# Antibody edits at the surface of a pterin pyrophosphokinase

The binder covers a patch of target surface where a short stretch of strand and loop lies alongside polar and charged helical residues. The target is 2-amino-4-hydroxy-6-hydroxymethyldihydropteridine pyrophosphokinase from the PVC group, and the binder is an antibody Fv. All structures and binding outcomes described here are computed, and none is measured.

Target sequence: MVTAYIAFGSNLSDRNKNIQDAILLLKTHPKIKVIKTSSIIETEPEGGLKQGKFLNGAVKIETDLSARQLLQALQDVENKLGRERAVKNGPRTIDLDIIFYNDQTINEPDLIIPHPRWSQRSFVKDPIQEICE

Starting design: VH: EVQLQESGPSLVKPSQTLSLTCSVTGDSISNGRWSWIRKFPGNKLEYMGYINSSGGTNYHPSLKSRISITRDTSKNQYYLQLNSVTTEDTATYYCASNRDGVWGAGTTVTVSS VL: DIVLTQSPATLSVTPGDSVSLSCRASQSILDQLHWYQQKSHESPRLLIKYASKRASGIPSRFSGSGSGTDFTLSINSVETEDFGMYFCQQGYQSPRTFGGGTKLEIK

The two are predicted to dock like this:
Amino acid sequence: MVTAYIAFGSNLSDRNKNIQDAILLLKTHPKIKVIKTSSIIETEPEGGLKQGKFLNGAVKIETDLSARQLLQALQDVENKLGRERAVKNGPRTIDLDIIFYNDQTINEPDLIIPHPRWSQRSFVKDPIQEICE
Amino acid sequence: EVQLQESGPSLVKPSQTLSLTCSVTGDSISNGRWSWIRKFPGNKLEYMGYINSSGGTNYHPSLKSRISITRDTSKNQYYLQLNSVTTEDTATYYCASNRDGVWGAGTTVTVSS
Amino acid sequence: DIVLTQSPATLSVTPGDSVSLSCRASQSILDQLHWYQQKSHESPRLLIKYASKRASGIPSRFSGSGSGTDFTLSINSVETEDFGMYFCQQGYQSPRTFGGGTKLEIK
């Protein structure tokens, strides 16, 4: 079992429902155990695009999945909830990012852990700090 | 064992600034989240805000224009400032550790001319 | 703001009775509901965190249950030291909010 931290965000449709559905899908995955969920904060969108405000948070999990398998599982949740990728930083049903995977450093073209900008983003950093303790 | 104690004036005149100190022992305020909460006459509780481990703050939206929470890690103290008080700010003020759920004894502040 | 509605407002019981206190949230807060006890002339004391986890040092006669919008604090065999106020508090979304409280009093 590996401890991992996942950041989440939603700015489209029923944001609370998207987040709660995503957490439920993670809880029902046979190789993922949800340990703790942070409080939810509301933030302005990045990048200057005209779009709604985000709800953000983080979840602490334990998993038997490798980091690559975990990435795929998170992408499966995003797809099931109807992720839309029209523009970078555009509207999203749900976005799930691996921030930490145990104490490992992974630097592959489509999988970088710790996430490269996590400490620069208060909407990621604050929720992670809340559930790390 | 973490312990918190509030200190400050018990009487403040309207339009002045309410300033309170929370002294913490048994844990470092550099870790976790440290809160101010108040209890109005009639037993209504209001969560005013907190300061986190990096010094970042979160405030109740209705207080955001008047509230400031700061800290001095060398004294292991954190502070509440509430500007432009009115009689509606009369309450018992508590400091609290979010992680441990431990509250101070509370200090009653009356806002009256 | 997320409103927490506690019921009943007052519960009058005899020591030894078992009781349940209700907290209802105006929207789903997952399991991020915490219970506090406040006895006369004391500060609040954390009893239950995350709906069902007893805080350190809390007797096993206290238990919590629920998720989403409906939460319950149960006290098995009330003892004389249990009388006082009970508040629920949600940590799901800012601003954090408290319920109006339930007074547990001797019959």

Binder residues carry H: for the heavy chain or L: for the light chain, while target residues have no prefix. Numbering is sequential along each chain. Each mutant is built on and compared with the baseline, the best design so far.

## 1. L:S28T and L:Y50F

In CDR-L1, L:S28 hydrogen-bonds to Q20 through its backbone and side chain, while L:Y50 in CDR-L2 rests against K36. The mutant ranks worse than the starting design and cannot be placed reliably on the target. Both edits are conservative, adding a methyl group and removing a hydroxyl, and either could be responsible.

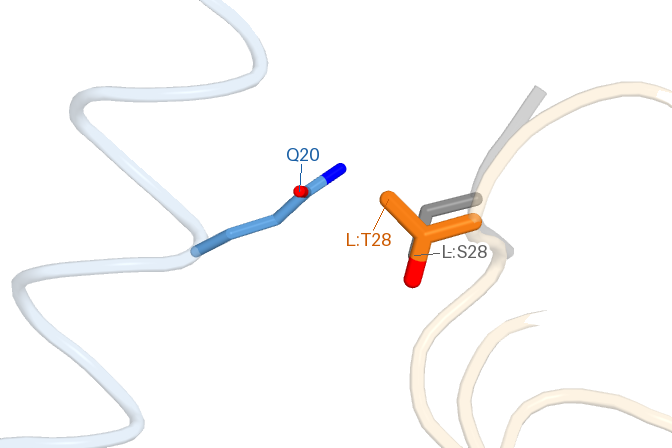
L:S28T is shown beside Q20, with the old side chain in gray, the new one in orange and the target in blue. In every panel, a dashed line is a polar contact in that particular model; only those that persist from model to model count as bonds in the text.

## 2. H:S54I and L:L30R

H:S54 in CDR-H2 has no consistent target contact, whereas L:L30 in CDR-L1 packs against Q20. The pair is a predicted loss and is dropped. With no dependable bound pose, the contacts do not reveal whether the hydrophobic isoleucine or the charged arginine is the cause.

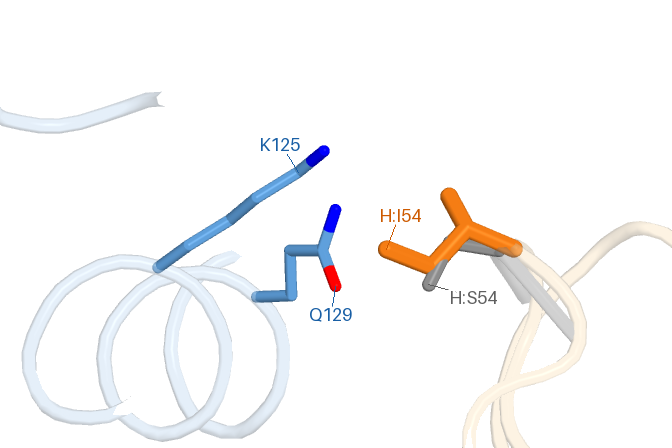
H:S54I is overlaid on the earlier design's pose near K125 and Q129.

## 3. L:Y92H and L:Q93L

Both edits fall in CDR-L3. L:Y92 hydrogen-bonds to N16 and Q20, packs against I40 and pairs its backbone with that of I40. L:Q93 only grazes N16, I40 and L55. The mutant scores below the baseline, and its placement is uncertain. Histidine may be too short to reach tyrosine's polar partners, although the leucine could also contribute.

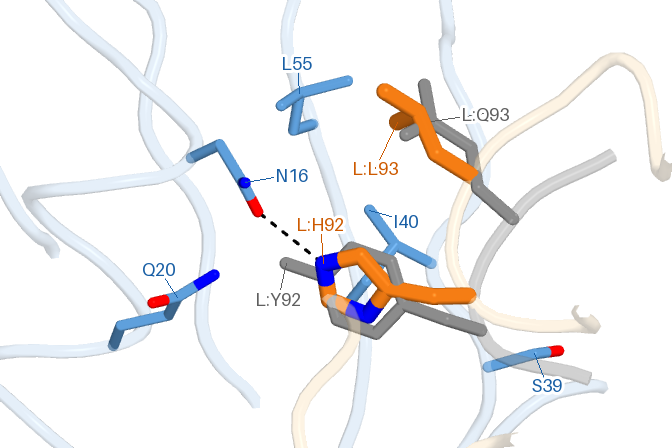
L:Y92H and L:Q93L are shown with N16, Q20, S39, I40 and L55.

## 4. H:R99H and L:S28V

H:R99 in CDR-H3 makes marginal contact with E133, and L:S28 bonds to Q20. This combination comes out behind in the prediction, without a well-defined pose. Valine has no hydroxyl to offer Q20, and histidine gives up most of the positive charge near E133, so each edit has a plausible cost.

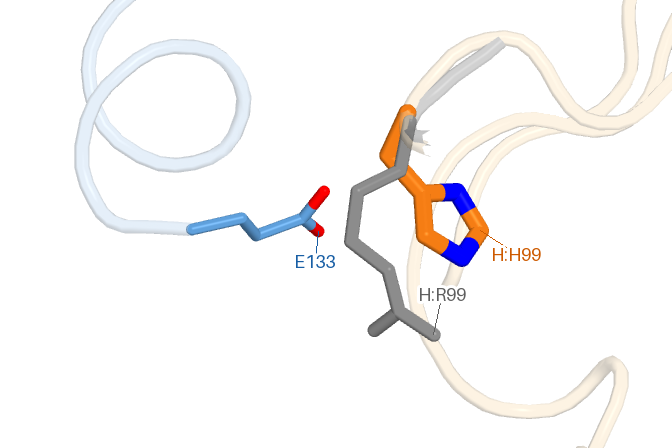
H:R99H is superimposed on the earlier design's pose beside E133.

## 5. H:S54T and L:Y50W

These edits enlarge H:S54, which lacks a steady partner, and L:Y50, which lies against K36. The mutant ranks worse, so the starting design remains the baseline. No reliable complex emerges. The larger indole ring may fit poorly beside K36, but its effect cannot be separated from that of the threonine.

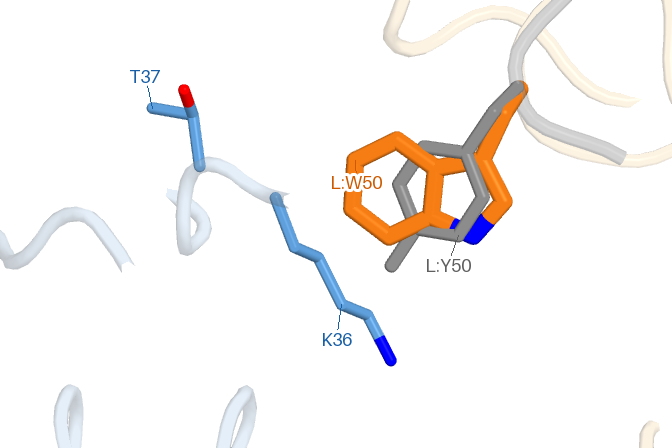
L:Y50W is shown next to K36 and T37.

## 6. L:S28D and L:Y92R

Charged residues replace L:S28 and L:Y92, which both bond to Q20; the tyrosine also engages N16 and I40. The result is a predicted loss, with the binding geometry unresolved. A patch of neutral amides and a hydrophobic side chain may offer little compensation for burying either charge.

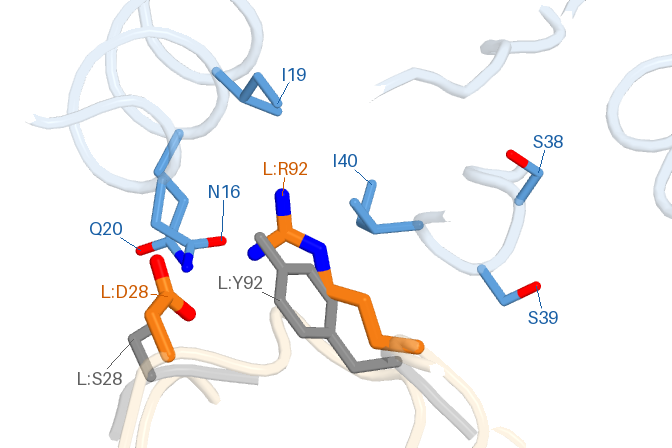
L:Y92R and L:S28D are laid onto the earlier design's pose near N16, I19, Q20 and I40.

## 7. H:R33K and L:S28R

H:R33 in CDR-H1 packs against E130 and forms a salt bridge with it, while L:S28 bonds to Q20. The mutant scores below the baseline and has no trustworthy pose. Lysine keeps the charge but lacks arginine's broad hydrogen-bonding group, which may matter at E130. Alternatively, arginine may crowd the site that serine occupies.

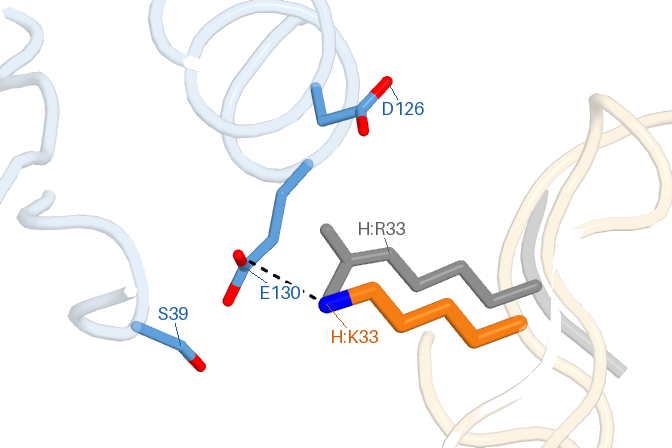
H:R33K is shown with S39, D126 and E130.

## 8. H:R99Y and L:L30Q

Tyrosine replaces H:R99, which brushes E133, and glutamine replaces L:L30, which leans on Q20. The prediction puts this mutant behind and leaves its position uncertain. Losing a positive charge near E133 is one possible reason, and losing leucine's nonpolar packing is another.

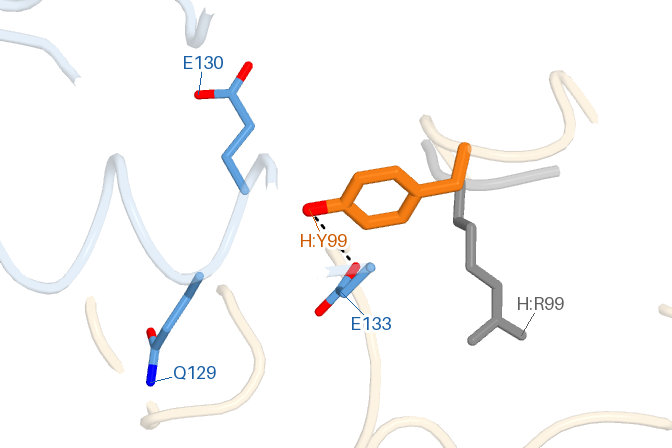
H:R99Y is shown near Q129, E130 and E133.

## 9. H:R33S and L:L30K

In the baseline, H:R33 pairs with E130 and L:L30 packs against Q20. The mutant ranks worse, and neither edit is kept. Its contacts cannot be assigned with confidence, but serine cannot form the salt bridge, which is a likely cost whatever the lysine does.

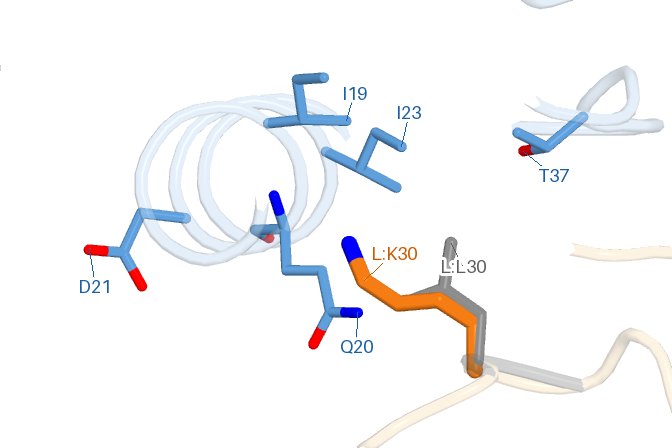
L:L30K is overlaid on the earlier design's pose among I19, Q20, D21, I23 and T37.

## 10. H:R99K and L:Q93M

Both original residues make only glancing contacts, H:R99 with E133 and L:Q93 with N16, I40 and L55. The mutant ranks better and becomes the baseline.

H:K99 now packs against E133, and L:M93 against N16 and I40. Lysine preserves the positive charge that histidine and tyrosine give up, while the flexible, nonpolar methionine plausibly settles onto I40 more readily than glutamine. The predicted gain belongs to the pair, since neither edit is tested alone.

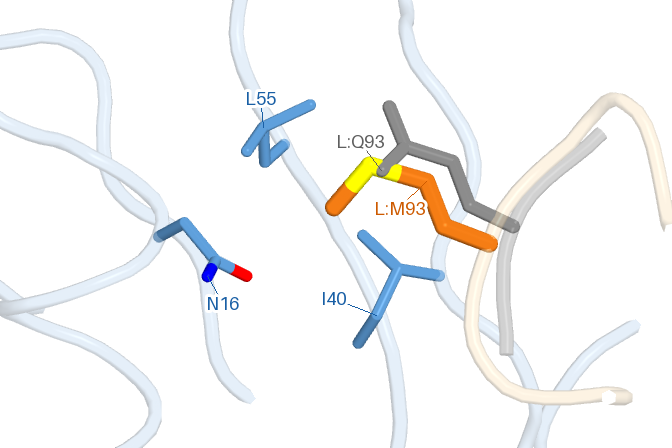
L:Q93M is shown with N16, I40 and L55.

## 11. L:L30E and L:Y92I

L:L30 still rests on Q20. In the new baseline, L:Y92 packs against N16, Q20 and I40 and retains its hydrogen bonds. The mutant scores far below this baseline, with no reliable pose. Isoleucine lacks both the ring and the hydroxyl of tyrosine, a likely liability, and glutamate may add a cost by putting charge at a packing position.

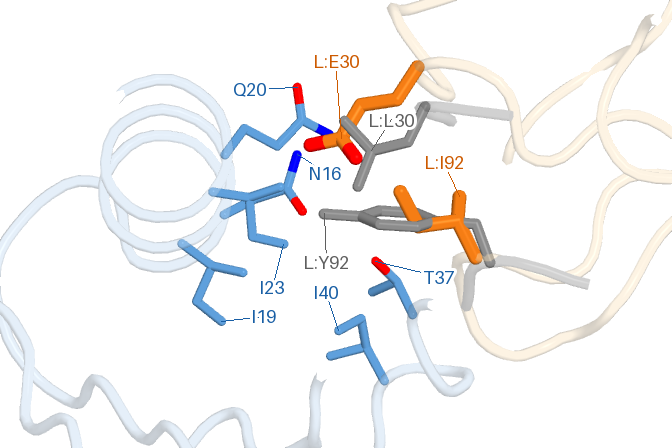
L:Y92I and L:L30E are superimposed on the earlier design's pose near N16, Q20, T37 and I40.

## 12. H:Y50E and L:M93V

H:Y50 in CDR-H2 lightly touches I41, and L:M93 packs against N16 and I40. The outcome is a large predicted loss, and the complex is poorly defined. The short, branched valine may not reach as methionine does, while glutamate may be repelled by the acidic surface facing the heavy chain.

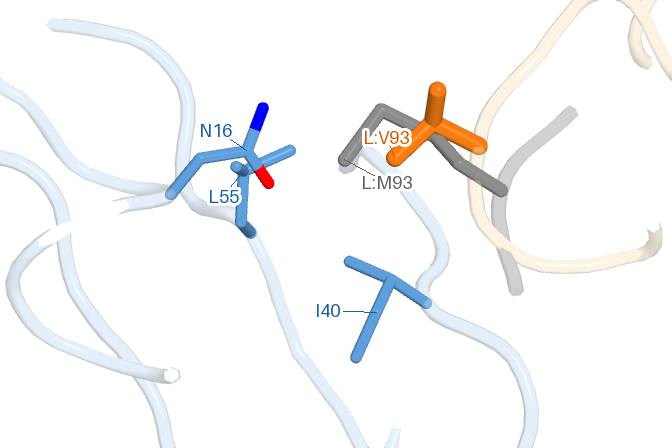
L:M93V is shown with N16, I40 and L55.

## 13. L:I29M and L:L30R

These CDR-L1 neighbors both meet Q20, L:I29 faintly and L:L30 more closely. The mutant ranks about level with the baseline and is not carried forward.

The pose shifts, with L:R30 packing against T37 while L:M29 still skims Q20. The backbone of L:S28 gains a hydrogen bond to N16, L:M93 reaches L55, and L:S94 bonds backbone to backbone with I40. In exchange, H:R33 loses a hydrogen bond to S39, and L:Q32 loses its bonds to the backbone of T37 and S38. These changes may roughly cancel. Arginine at L:30 is thus tolerated in this setting, despite the outcome of mutant 2.

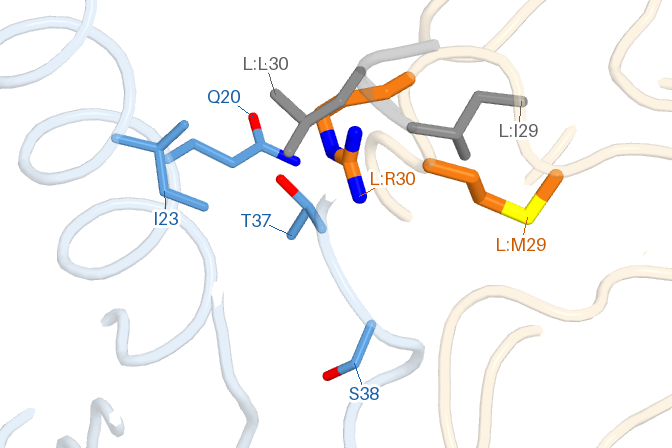
L:L30R and L:I29M are shown with Q20, I23, T37 and S38.

## 14. H:R33S and H:S54R

In the baseline, H:R33 bonds to S39 and forms a salt bridge with E130, while H:S54 just reaches D126. Exchanging the two residue types comes out far behind in the prediction and yields no dependable pose. Every mutant that replaces H:R33 has ranked worse, which suggests that arginine matters at this exact position and that one in a neighboring loop is no substitute.

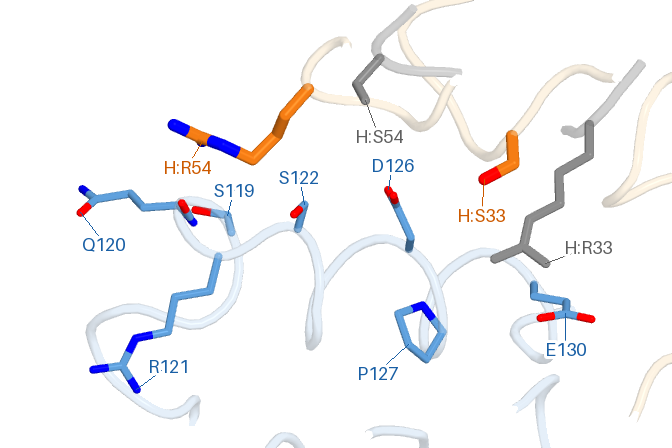
H:R33S and H:S54R are shown with target residues including R121, S122, D126 and E130.

## 15. L:Y92L and L:S94L

Leucines replace L:Y92, which engages N16, Q20 and I40, and L:S94, which grazes I40. The mutant ranks far worse, and its placement is unresolved. Histidine, arginine, isoleucine and leucine at L:92 all accompany predicted losses. Each comes with a second edit, but the pattern suggests that the site favors tyrosine's combination of a flat ring and a terminal hydroxyl.

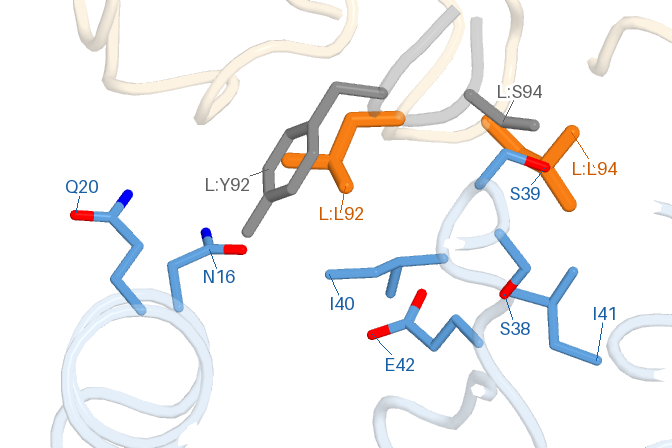
L:Y92L and L:S94L are shown with N16, Q20 and the stretch from S38 to E42.

## 16. L:D31E and L:Q32K

In CDR-L1, L:D31 has no persistent target contact, and L:Q32 hydrogen-bonds to the backbone of T37 and S38. The mutant scores far above the baseline and replaces it.

L:E31 likewise has no steady partner, but L:K32 packs against T37 and bonds to both its backbone and its side chain. Across the interface, H:R33 gains a salt bridge with D126, H:Y50 a hydrogen bond to D126, and the H:G32 backbone a hydrogen bond to E133. The bond from H:S53 to Q129 and the packing of L:Y50 against K36 are lost. Lysine's ammonium group suits the oxygen atoms of T37 and may help seat the heavy chain against the acidic residues, although an indirect contribution from L:E31 cannot be excluded.

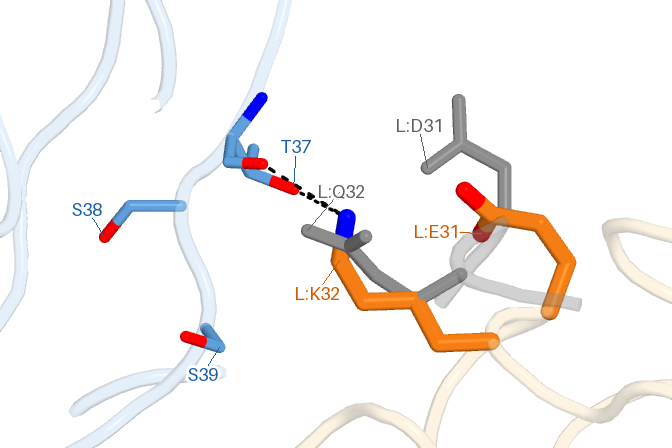
L:Q32K and L:D31E are shown with T37, S38 and S39.

## 17. H:N31S and L:L30T

H:N31 in CDR-H1 has no regular contact with the target, and L:L30 packs against Q20. The pair is a predicted loss and is not kept. H:S31 also lacks a steady partner and L:T30 still packs against Q20, so the contacts do not explain the difference.

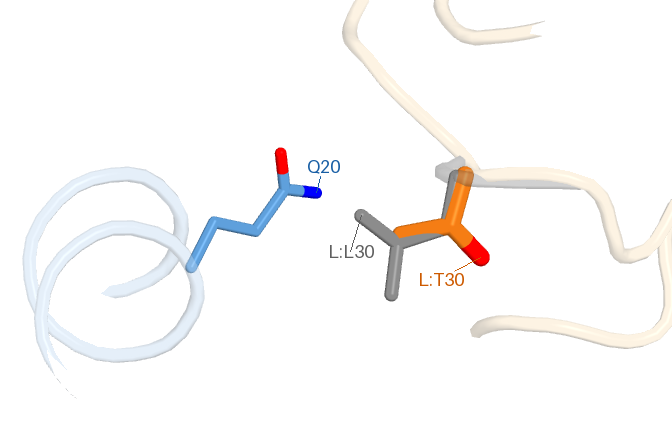
L:L30T is shown beside Q20.

## The best design and what the target favors

Mutant 16 is the best design and ranks far better than the start. It carries H:R99K, L:D31E, L:Q32K and L:Q93M, and its interface is predicted with confidence.

Final design: VH: EVQLQESGPSLVKPSQTLSLTCSVTGDSISNGRWSWIRKFPGNKLEYMGYINSSGGTNYHPSLKSRISITRDTSKNQYYLQLNSVTTEDTATYYCASNKDGVWGAGTTVTVSS VL: DIVLTQSPATLSVTPGDSVSLSCRASQSILEKLHWYQQKSHESPRLLIKYASKRASGIPSRFSGSGSGTDFTLSINSVETEDFGMYFCQQGYMSPRTFGGGTKLEIK

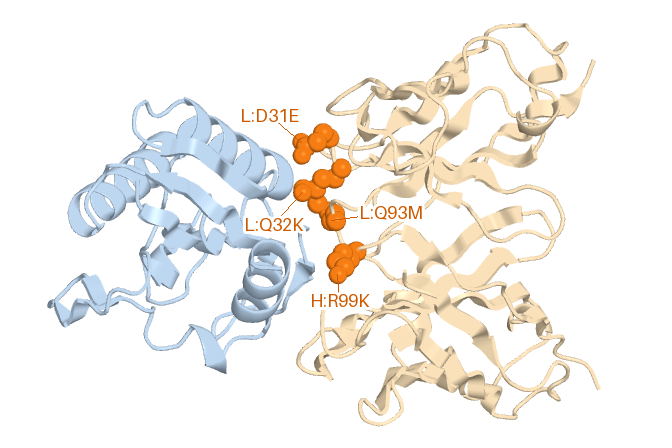
The final complex is shown with the target in pale blue, the binder in pale orange and the side chains that differ from the start as orange spheres.

Around N16, Q20 and I40, the predictions favor neutral hydrogen bonding combined with close packing. L:Y92 supplies both, supported by the small, polar L:S28 at Q20, the amide of L:Q27 at N16, and the flexible, nonpolar L:M93 against N16 and I40. The backbones of L:Y92 and L:S94 pair with that of I40. L:L30 packs against Q20, though this position shows some tolerance. At T37, the favored design offers a long hydrogen-bond donor, L:K32.

At the acidic D126, E130 and E133, the predictions favor positive charge and hydrogen-bond donors from the heavy chain. H:R33 bridges D126 and E130 and bonds to S39, H:Y50 and H:N52 bond to D126, and the H:G32 backbone bonds to E133. Lysine at H:99 is compatible with this surface but is not among the main contacts of the final design.

Because all edits come in pairs, preferences at single positions remain inferences. Within that limit, the predictions argue against replacing L:Y92, L:S28 or H:R33, putting a branched side chain at L:93, or adding negative charge at H:50. They favor keeping those anchors while long, flexible side chains improve the contacts beside them.